Interviewer: The target is a eukaryotic protein annotated as transcription factor IIB, and the binder is a 63-residue minibinder.

Target sequence: MFKNTFQSGFLSILYSIGSKPLQIWDKQVKNGHIKRITDGDIQSSVLEIMGTNVSTNFITCPADPQATLGIKLPFLVMIIKNLKKYFTFEVQVLDDKNVRRRFRASNYQSTTRVKPFICTMPMRLDEGWNQIQFNLSDFTRRAYGTNYIETLRVQIHANCRIRRIYFSDRLYSEEELPPEFKLFLPIQKTS

Starting binder: PFKTDKELFEFVKKEYPKLFKRLTDDQIKVFLYIYGKKYLTLFQKKGEREAYNLFKSIIEKYQ

The predicted pose of the binder on its target:
């Protein structure tokens, strides 16, 4: 009842523009940095996560380790720049057997490995900016034979630049996306 | 009490504008996904002041 009204359309959990993009996130940095910078390719502010050790440098949502997101939208979309370095992210979901399942994707993983509570899988990134799209219902069904209920946590590790992380009720084409969800903002015309 | 997440969202925007002034609408929605059920439970058991203090303590901790 409580959470079902907002489970259509789009829901951003991170956007690199604005006063406090990490307001609902926590971060861990050992060697490297997490900071907002201007990206030369898009001429706009992005969040950069850098580190020599992928496992120690990350942002995580919710910030409270005892809390969970409760987002039922089945598509997780991330706008991420490939920095030609090791990169990992995780999403934790709840399935209909009431089991918490983690999906970990990395660009240095060669094969998919499924264990009772974690599935690790390869992820290929093209050069430059990528739109990474995950059908969490499909992954949950394929990996575990169970139905996706909701997302509990999203965690993004080094090394990347992030423009936006959002959930959606379906995958949208580039032409369907609102302007603020596009990678390149519209060019202002002089008059 | 609040029967839907939308009712709670509209309530906190109207009644707690200073508390949520730095959060966008999407950030408030996500915040309520995380903490709204605990707020409602506390509101019913101990009243609005205690439920508000929960939200205030969380927002101030993670600024």
């Amino acid at each position: 009842m409580f959470k079902n009204t907002f489970q259509s359309g789009f829901l951003s959990i991170l956007y690199s523009i604005g006063s406090k993009p990490l307001q609902i996130w926590d971060k861990q940095v050992k060697n490297g940095h997490i900071k907002r910078i201007t990206d030369g390719d898009i001429q706009s502010s992005v969040l950069e996560i850098m580190g020599t050790n992928v496992s120690t440098n990350f942002i995580t949502c919710p910030a409270d380790p005892q809390a969970t997101l409760g987002i039922k939208l089945p598509f997780l979309v991330m706008i991420i720049k490939n920095l030609k370095k090791y990169f990992t992210f995780e999403v934790q979901v709840l399935d209909d057997k009431n089991v918490r399942r983690r999906f970990r994707a990395s660009n240095y993983q060669s094969t998919t490995r499924v264990k009772p509570f974690i599935c690790t899988m390869p992820m290929r990134l093209d050069e430059g900016w990528n739109q990474i799209q995950f059908n969490l219902s499909d992954f949950t069904r394929r990996a575990y034979g169970t139905n996706y209920i909701e997302t509990l946590r999203v965690q993004i590790h080094a090394n990347c630049r992030i423009r936006r992380i959002y959930f959606s009720d379906r995958l949208y084409s580039e032409e369907e996306l609102p302007p603020e969800f596009k990678l390149f903002l519209p060019i202002q015309k002089t008059s | 009490p609040f029967k839907t997440d939308k009712e709670l969202f509209e309530f906190v925007k109207k009644e707690y504008p200073k508390l949520f002034k730095r959060l966008t609408d999407d950030q408030i929605k996500v915040f309520l996904y995380i903490y709204g059920k605990k707020y409602l439970t506390l509101f019913q058991k101990k009243g609005e002041r205690e439920a508000y203090n929960l939200f205030k303590s969380i927002i101030e901790k993670y600024q």

Where is the site?

Designer: It spans the target's N-terminal loop around F6, the strand from L11 to I13, and loops around K20 and from P62 to I71. Every structure and outcome here is computed rather than measured.

Interviewer: With the starting binder as the reference, does the I34L substitution enhance binding?

Designer: No, it reduces predicted binding. In the binder's second helix, I34 rests against target P62 and L69. The leucine candidate cannot be placed reliably, so a need for isoleucine's particular branching is only an inference.

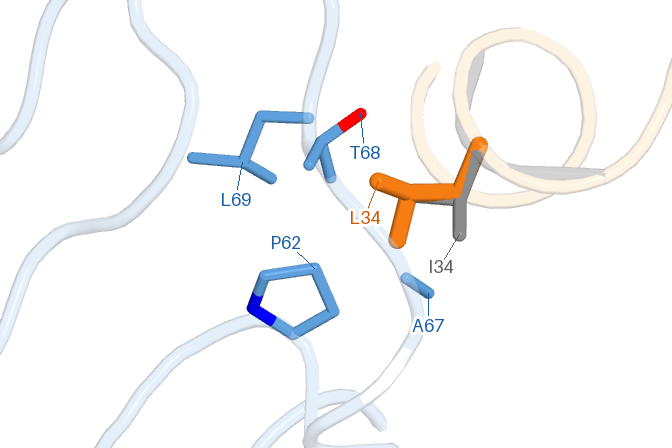
I34L is overlaid on the reference pose, with the old side chain gray, the new one orange, and target residues including P62 and L69 blue. These views use one predicted model apiece and draw its polar contacts as dashes; the description keeps to bonds found in a majority of the models.

Interviewer: Would I34F count as an affinity-maturing change?

Designer: No, it erodes predicted affinity, and the binding position is again uncertain. An aromatic ring may fit poorly against target P62 and L69, suggesting that hydrophobicity alone is insufficient. I34 stays.

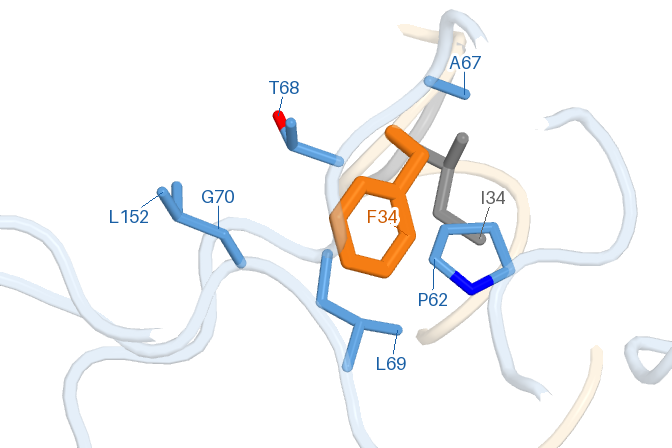
I34F is overlaid on the reference pose near target P62, L69 and G70.

Interviewer: Briefly, R22G and binding?

Designer: It greatly improves modelled binding. Binder loop residue R22 sits near target K20, positive beside positive. Glycine removes that likely repulsion, and its backbone hydrogen-bonds to target S19. Target K20 also gains a hydrogen bond from the binder's K21 backbone and contact with binder L23. This candidate becomes the reference.

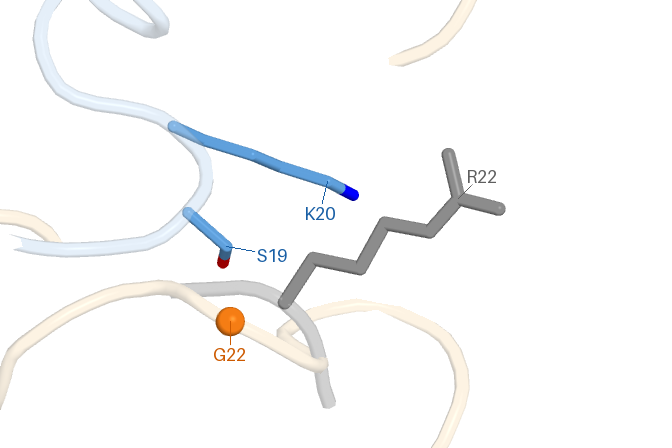
R22G is shown with target S19 and K20.

Interviewer: I only have budget for variants that improve binding. Does L23W qualify?

Designer: It qualifies; predicted binding goes up. In the same loop, leucine touches target K20 and Q23, whereas tryptophan lies against Q23 and I24. Its broad ring may cover more nonpolar surface. Binder Y33 and Y62 gain hydrogen bonds, while K21 loses its own. W23 carries forward.

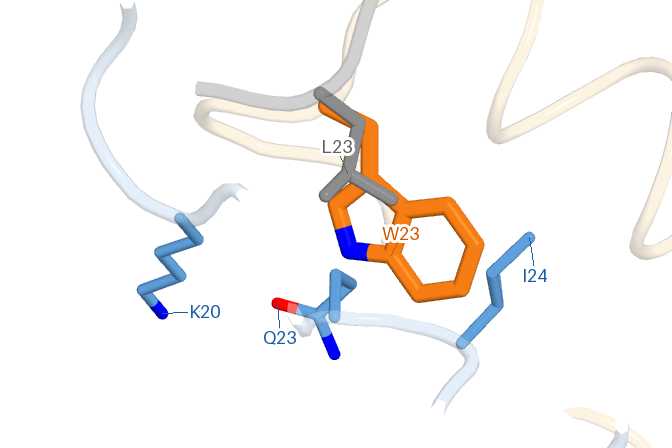
L23W is shown with target K20, Q23 and I24.

Interviewer: How do L8Y, Y33K and K37W together alter recognition of the target?

Designer: Predicted recognition worsens sharply, with no dependable placement. In the reference, first-helix L8 touches target F2, and second-helix K37 has no steady partner. Binder Y33 contacts target N4, F6, Q7 and L11, hydrogen-bonding to F6 and Q7. Replacing that ring with a charge could be costly, but the three effects are inseparable.

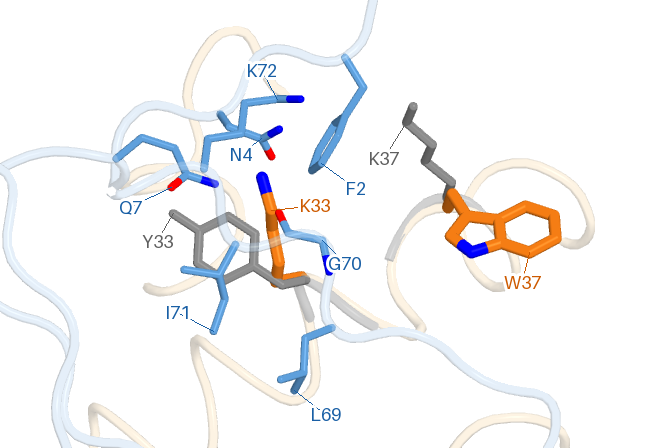
Y33K and K37W are overlaid on the reference pose near target F2, N4 and Q7.

Interviewer: Tell me whether D26S gains or loses affinity.

Designer: It loses a great deal of predicted affinity. Second-helix D26 nestles against target L11 and S12 and hydrogen-bonds to the S12 backbone. Serine only grazes S12, probably being too short to make that bond.

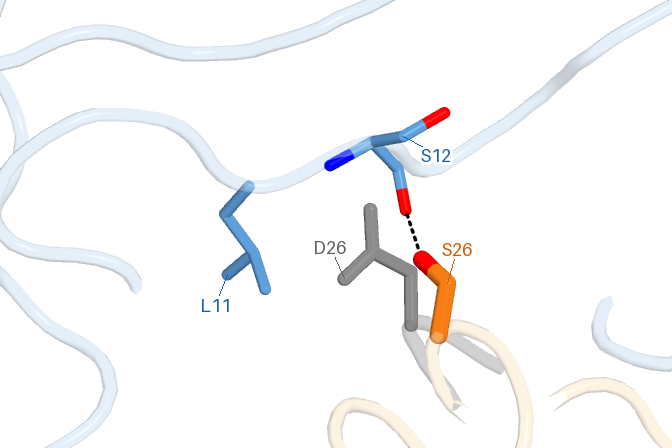
D26S is shown with target L11 and S12.

Interviewer: Does combining D5E, K6Q and Y33I enhance binding?

Designer: Yes, it enhances predicted binding. In the first helix, the longer E5 keeps hydrogen bonds to the target's K3 and T5 backbones but drops those to the F6 backbone and T5 side chain. Binder Q6 still touches target F6, and its backbone now bonds to T5. Binder I33 gives up tyrosine's hydrogen bonds and sits against target F6 and G70, while binder L32 also reaches F6. Better nonpolar packing may contribute, though no single substitution can take the credit. All three enter the reference.

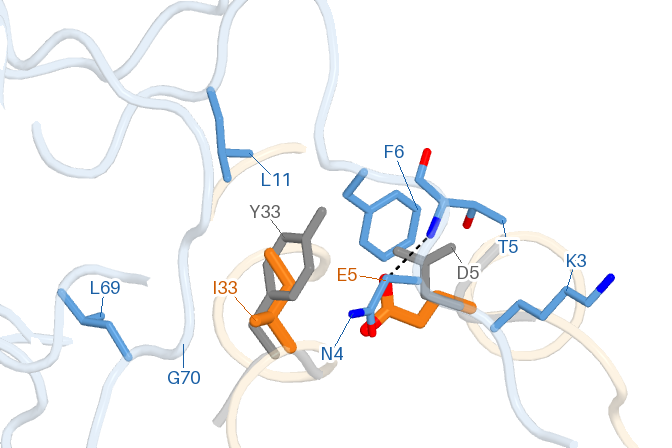
D5E and Y33I are shown with target K3, T5, F6 and G70.

Interviewer: Would going back with W23L mature affinity?

Designer: No, computed affinity stays about flat. Leucine keeps target Q23 and trades I24 for K20. The contacts don't explain why tryptophan's earlier advantage disappears in this background. The reference keeps W23.

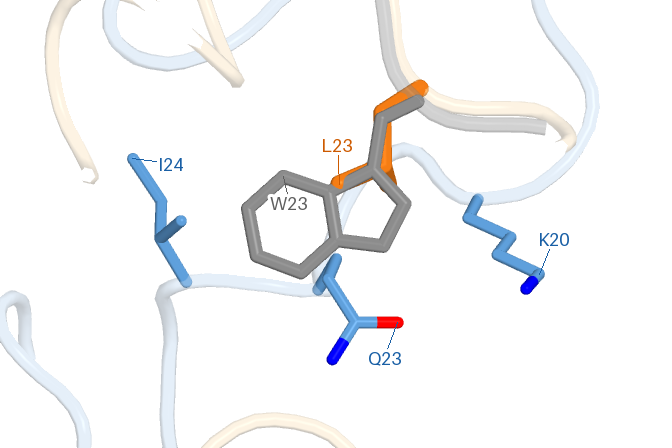
W23L is shown with target K20, Q23 and I24.

Interviewer: Briefly, what do K3F, W23T and K29W do to binding?

Designer: They severely impair predicted binding. Binder loop position 3 loses its backbone pairing with target K3, as does binder E5. The smaller T23 retains target Q23 but loses I24, while second-helix W29 touches target F6 as lysine does. A loosened N-terminal attachment is plausible, but no substitution is isolated.

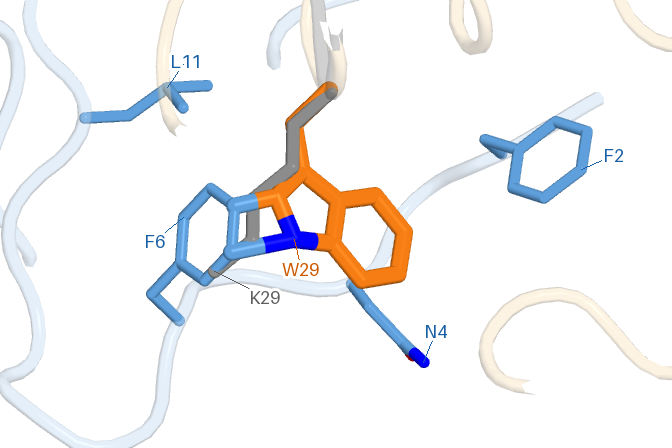
K29W is shown with target F2, N4, F6 and L11.

Interviewer: Does Y62E qualify for my improvements-only budget?

Designer: It doesn't; expected binding is roughly flat. Third-helix Y62 touches target A63 and D64 and hydrogen-bonds to D64. Glutamate keeps only A63, while binder V30 picks up target I13. The D64 bond seems dispensable, though Y62 stays.

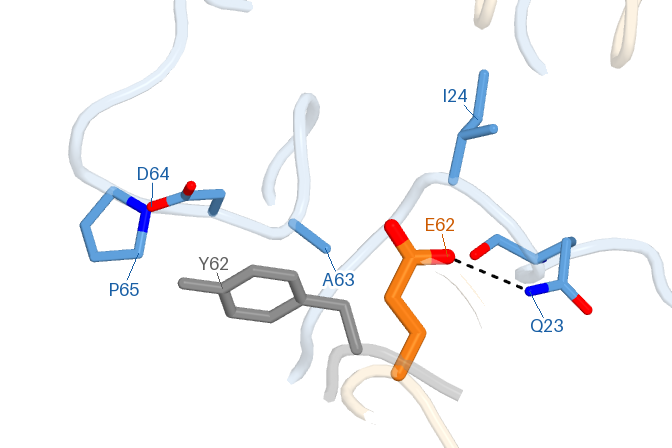
Y62E is shown with target A63, D64 and P65.

Interviewer: How does I33Q alter recognition?

Designer: Modelled recognition becomes much worse. Glutamine keeps target F6 but loses G70, and the binder's K21 and G22 backbones lose their hydrogen bonds to the target. A flexible polar amide probably suits this patch less than isoleucine's hydrocarbon or tyrosine's ring.

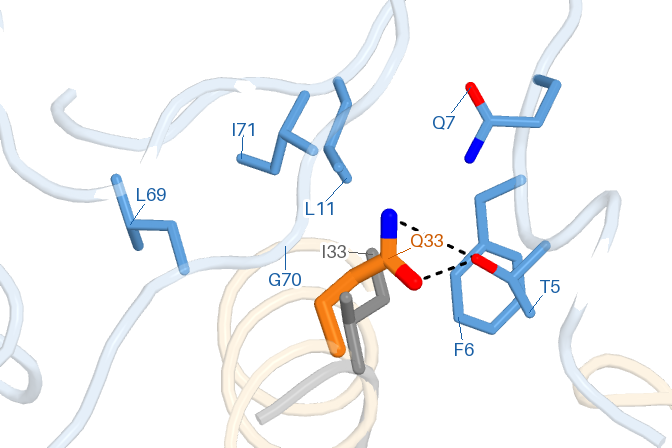
I33Q is shown with target F6, L11 and G70.

Interviewer: Does V30G gain or lose affinity?

Designer: It loses heavily in the prediction. Second-helix V30 fits against target L11 and I24, whereas glycine scarcely reaches I24. Binder D26 also loses its L11 contact and S12 backbone bond. Glycine likely leaves a hollow and may destabilize the helix.

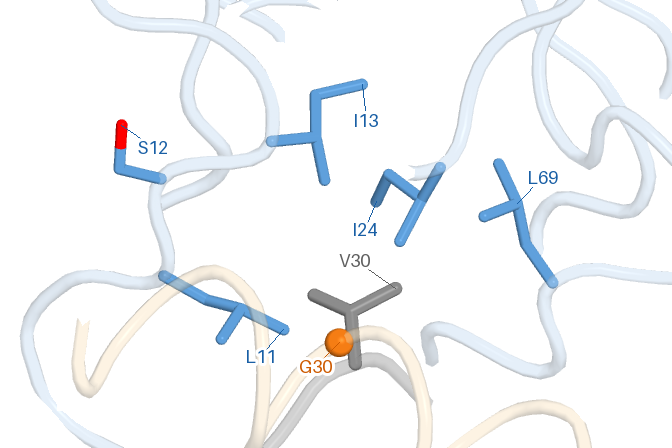
V30G is shown with target L11, S12 and I24.

Interviewer: Does the candidate with K29R, I34F and K37I enhance binding?

Designer: No, it greatly reduces predicted binding. In the reference's second helix, K29 meets target F6, I34 meets P62 and L69, and K37 now meets F2. The candidate's placement is too uncertain to read new contacts. I34F is unfavorable alone in the starting binder and may contribute here, but so may the others.

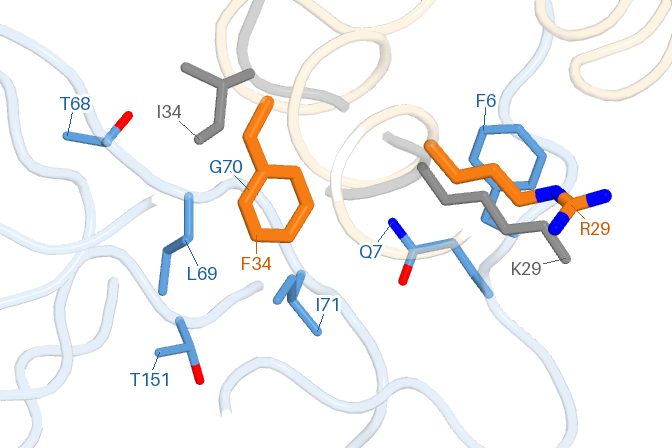
I34F and K29R are overlaid on the reference pose near target F6, L69 and G70.

Interviewer: Would K3Y, Q6W and D26M together be affinity-maturing?

Designer: No, they erode predicted affinity badly, and no trustworthy arrangement emerges. In the reference, binder K3, Q6 and D26 hydrogen-bond to target K3, T5 and S12, respectively. Methionine lacks aspartate's carboxylate, so losing the S12 bond would fit the D26S result, though the two new rings could also interfere.

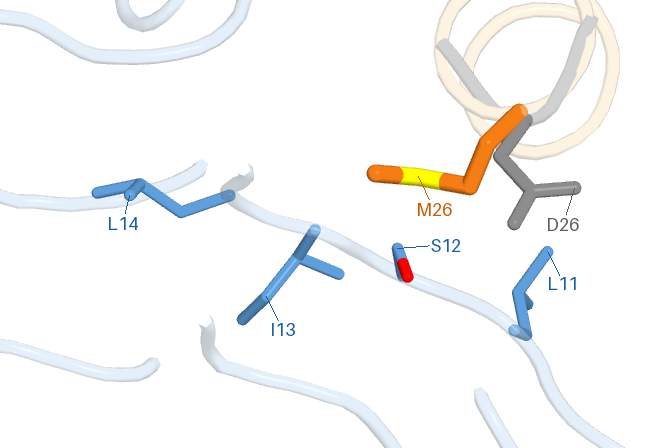
D26M is overlaid on the reference pose near target L11, S12 and I13.

Interviewer: In short, F9M and binding?

Designer: Essentially no predicted effect. Either side chain reaches from the first helix to target F6, suggesting that nonpolar contact suffices without a ring. The reference keeps F9.

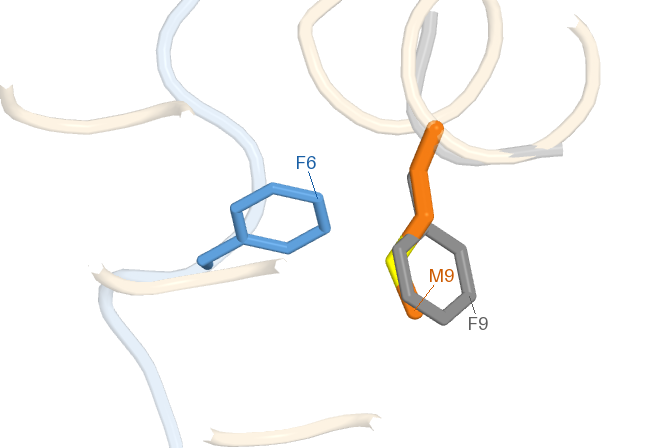
F9M is shown with target F6.

Interviewer: Which candidate is best overall?

Designer: The one carrying D5E, K6Q, R22G, L23W and Y33I. It is predicted to bind far better than the starting binder, with a confidently modelled interface.

Its sequence: PFKTEQELFEFVKKEYPKLFKGWTDDQIKVFLIIYGKKYLTLFQKKGEREAYNLFKSIIEKYQ

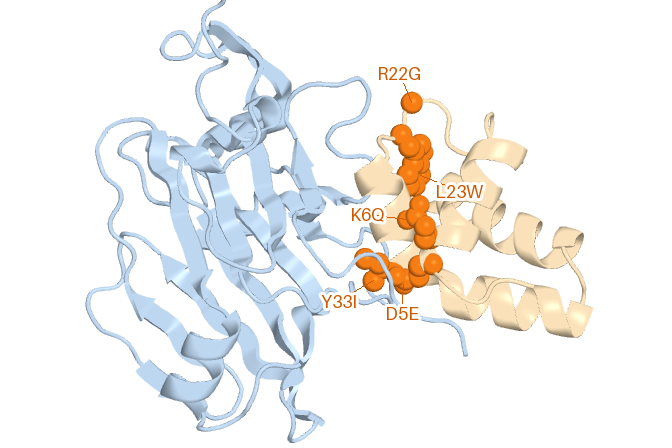
The final complex shows the target in pale blue and the binder in pale orange, with side chains that differ from the start as orange spheres.

Interviewer: What does this target want from a binder?

Designer: The predictions favor a second helix with aspartate at 26 to bond with the target's S12 backbone, followed by compact, branched hydrophobic residues: valine at 30 against target L11 and I24, isoleucine at 33 against F6 and G70, and isoleucine at 34 against P62 and L69.

In the preceding binder loop, they favor glycine at 22, with tryptophan at 23 matching or beating leucine depending on background. Binder positions 3 to 6 supply hydrogen bonds along the target's N-terminal loop, though their individual side-chain needs remain unresolved. Position 9 tolerates methionine, and 62 tolerates glutamate.

They disfavor arginine at 22 beside target K20, serine at 26, glycine at 30, glutamine at 33, and leucine or phenylalanine at 34.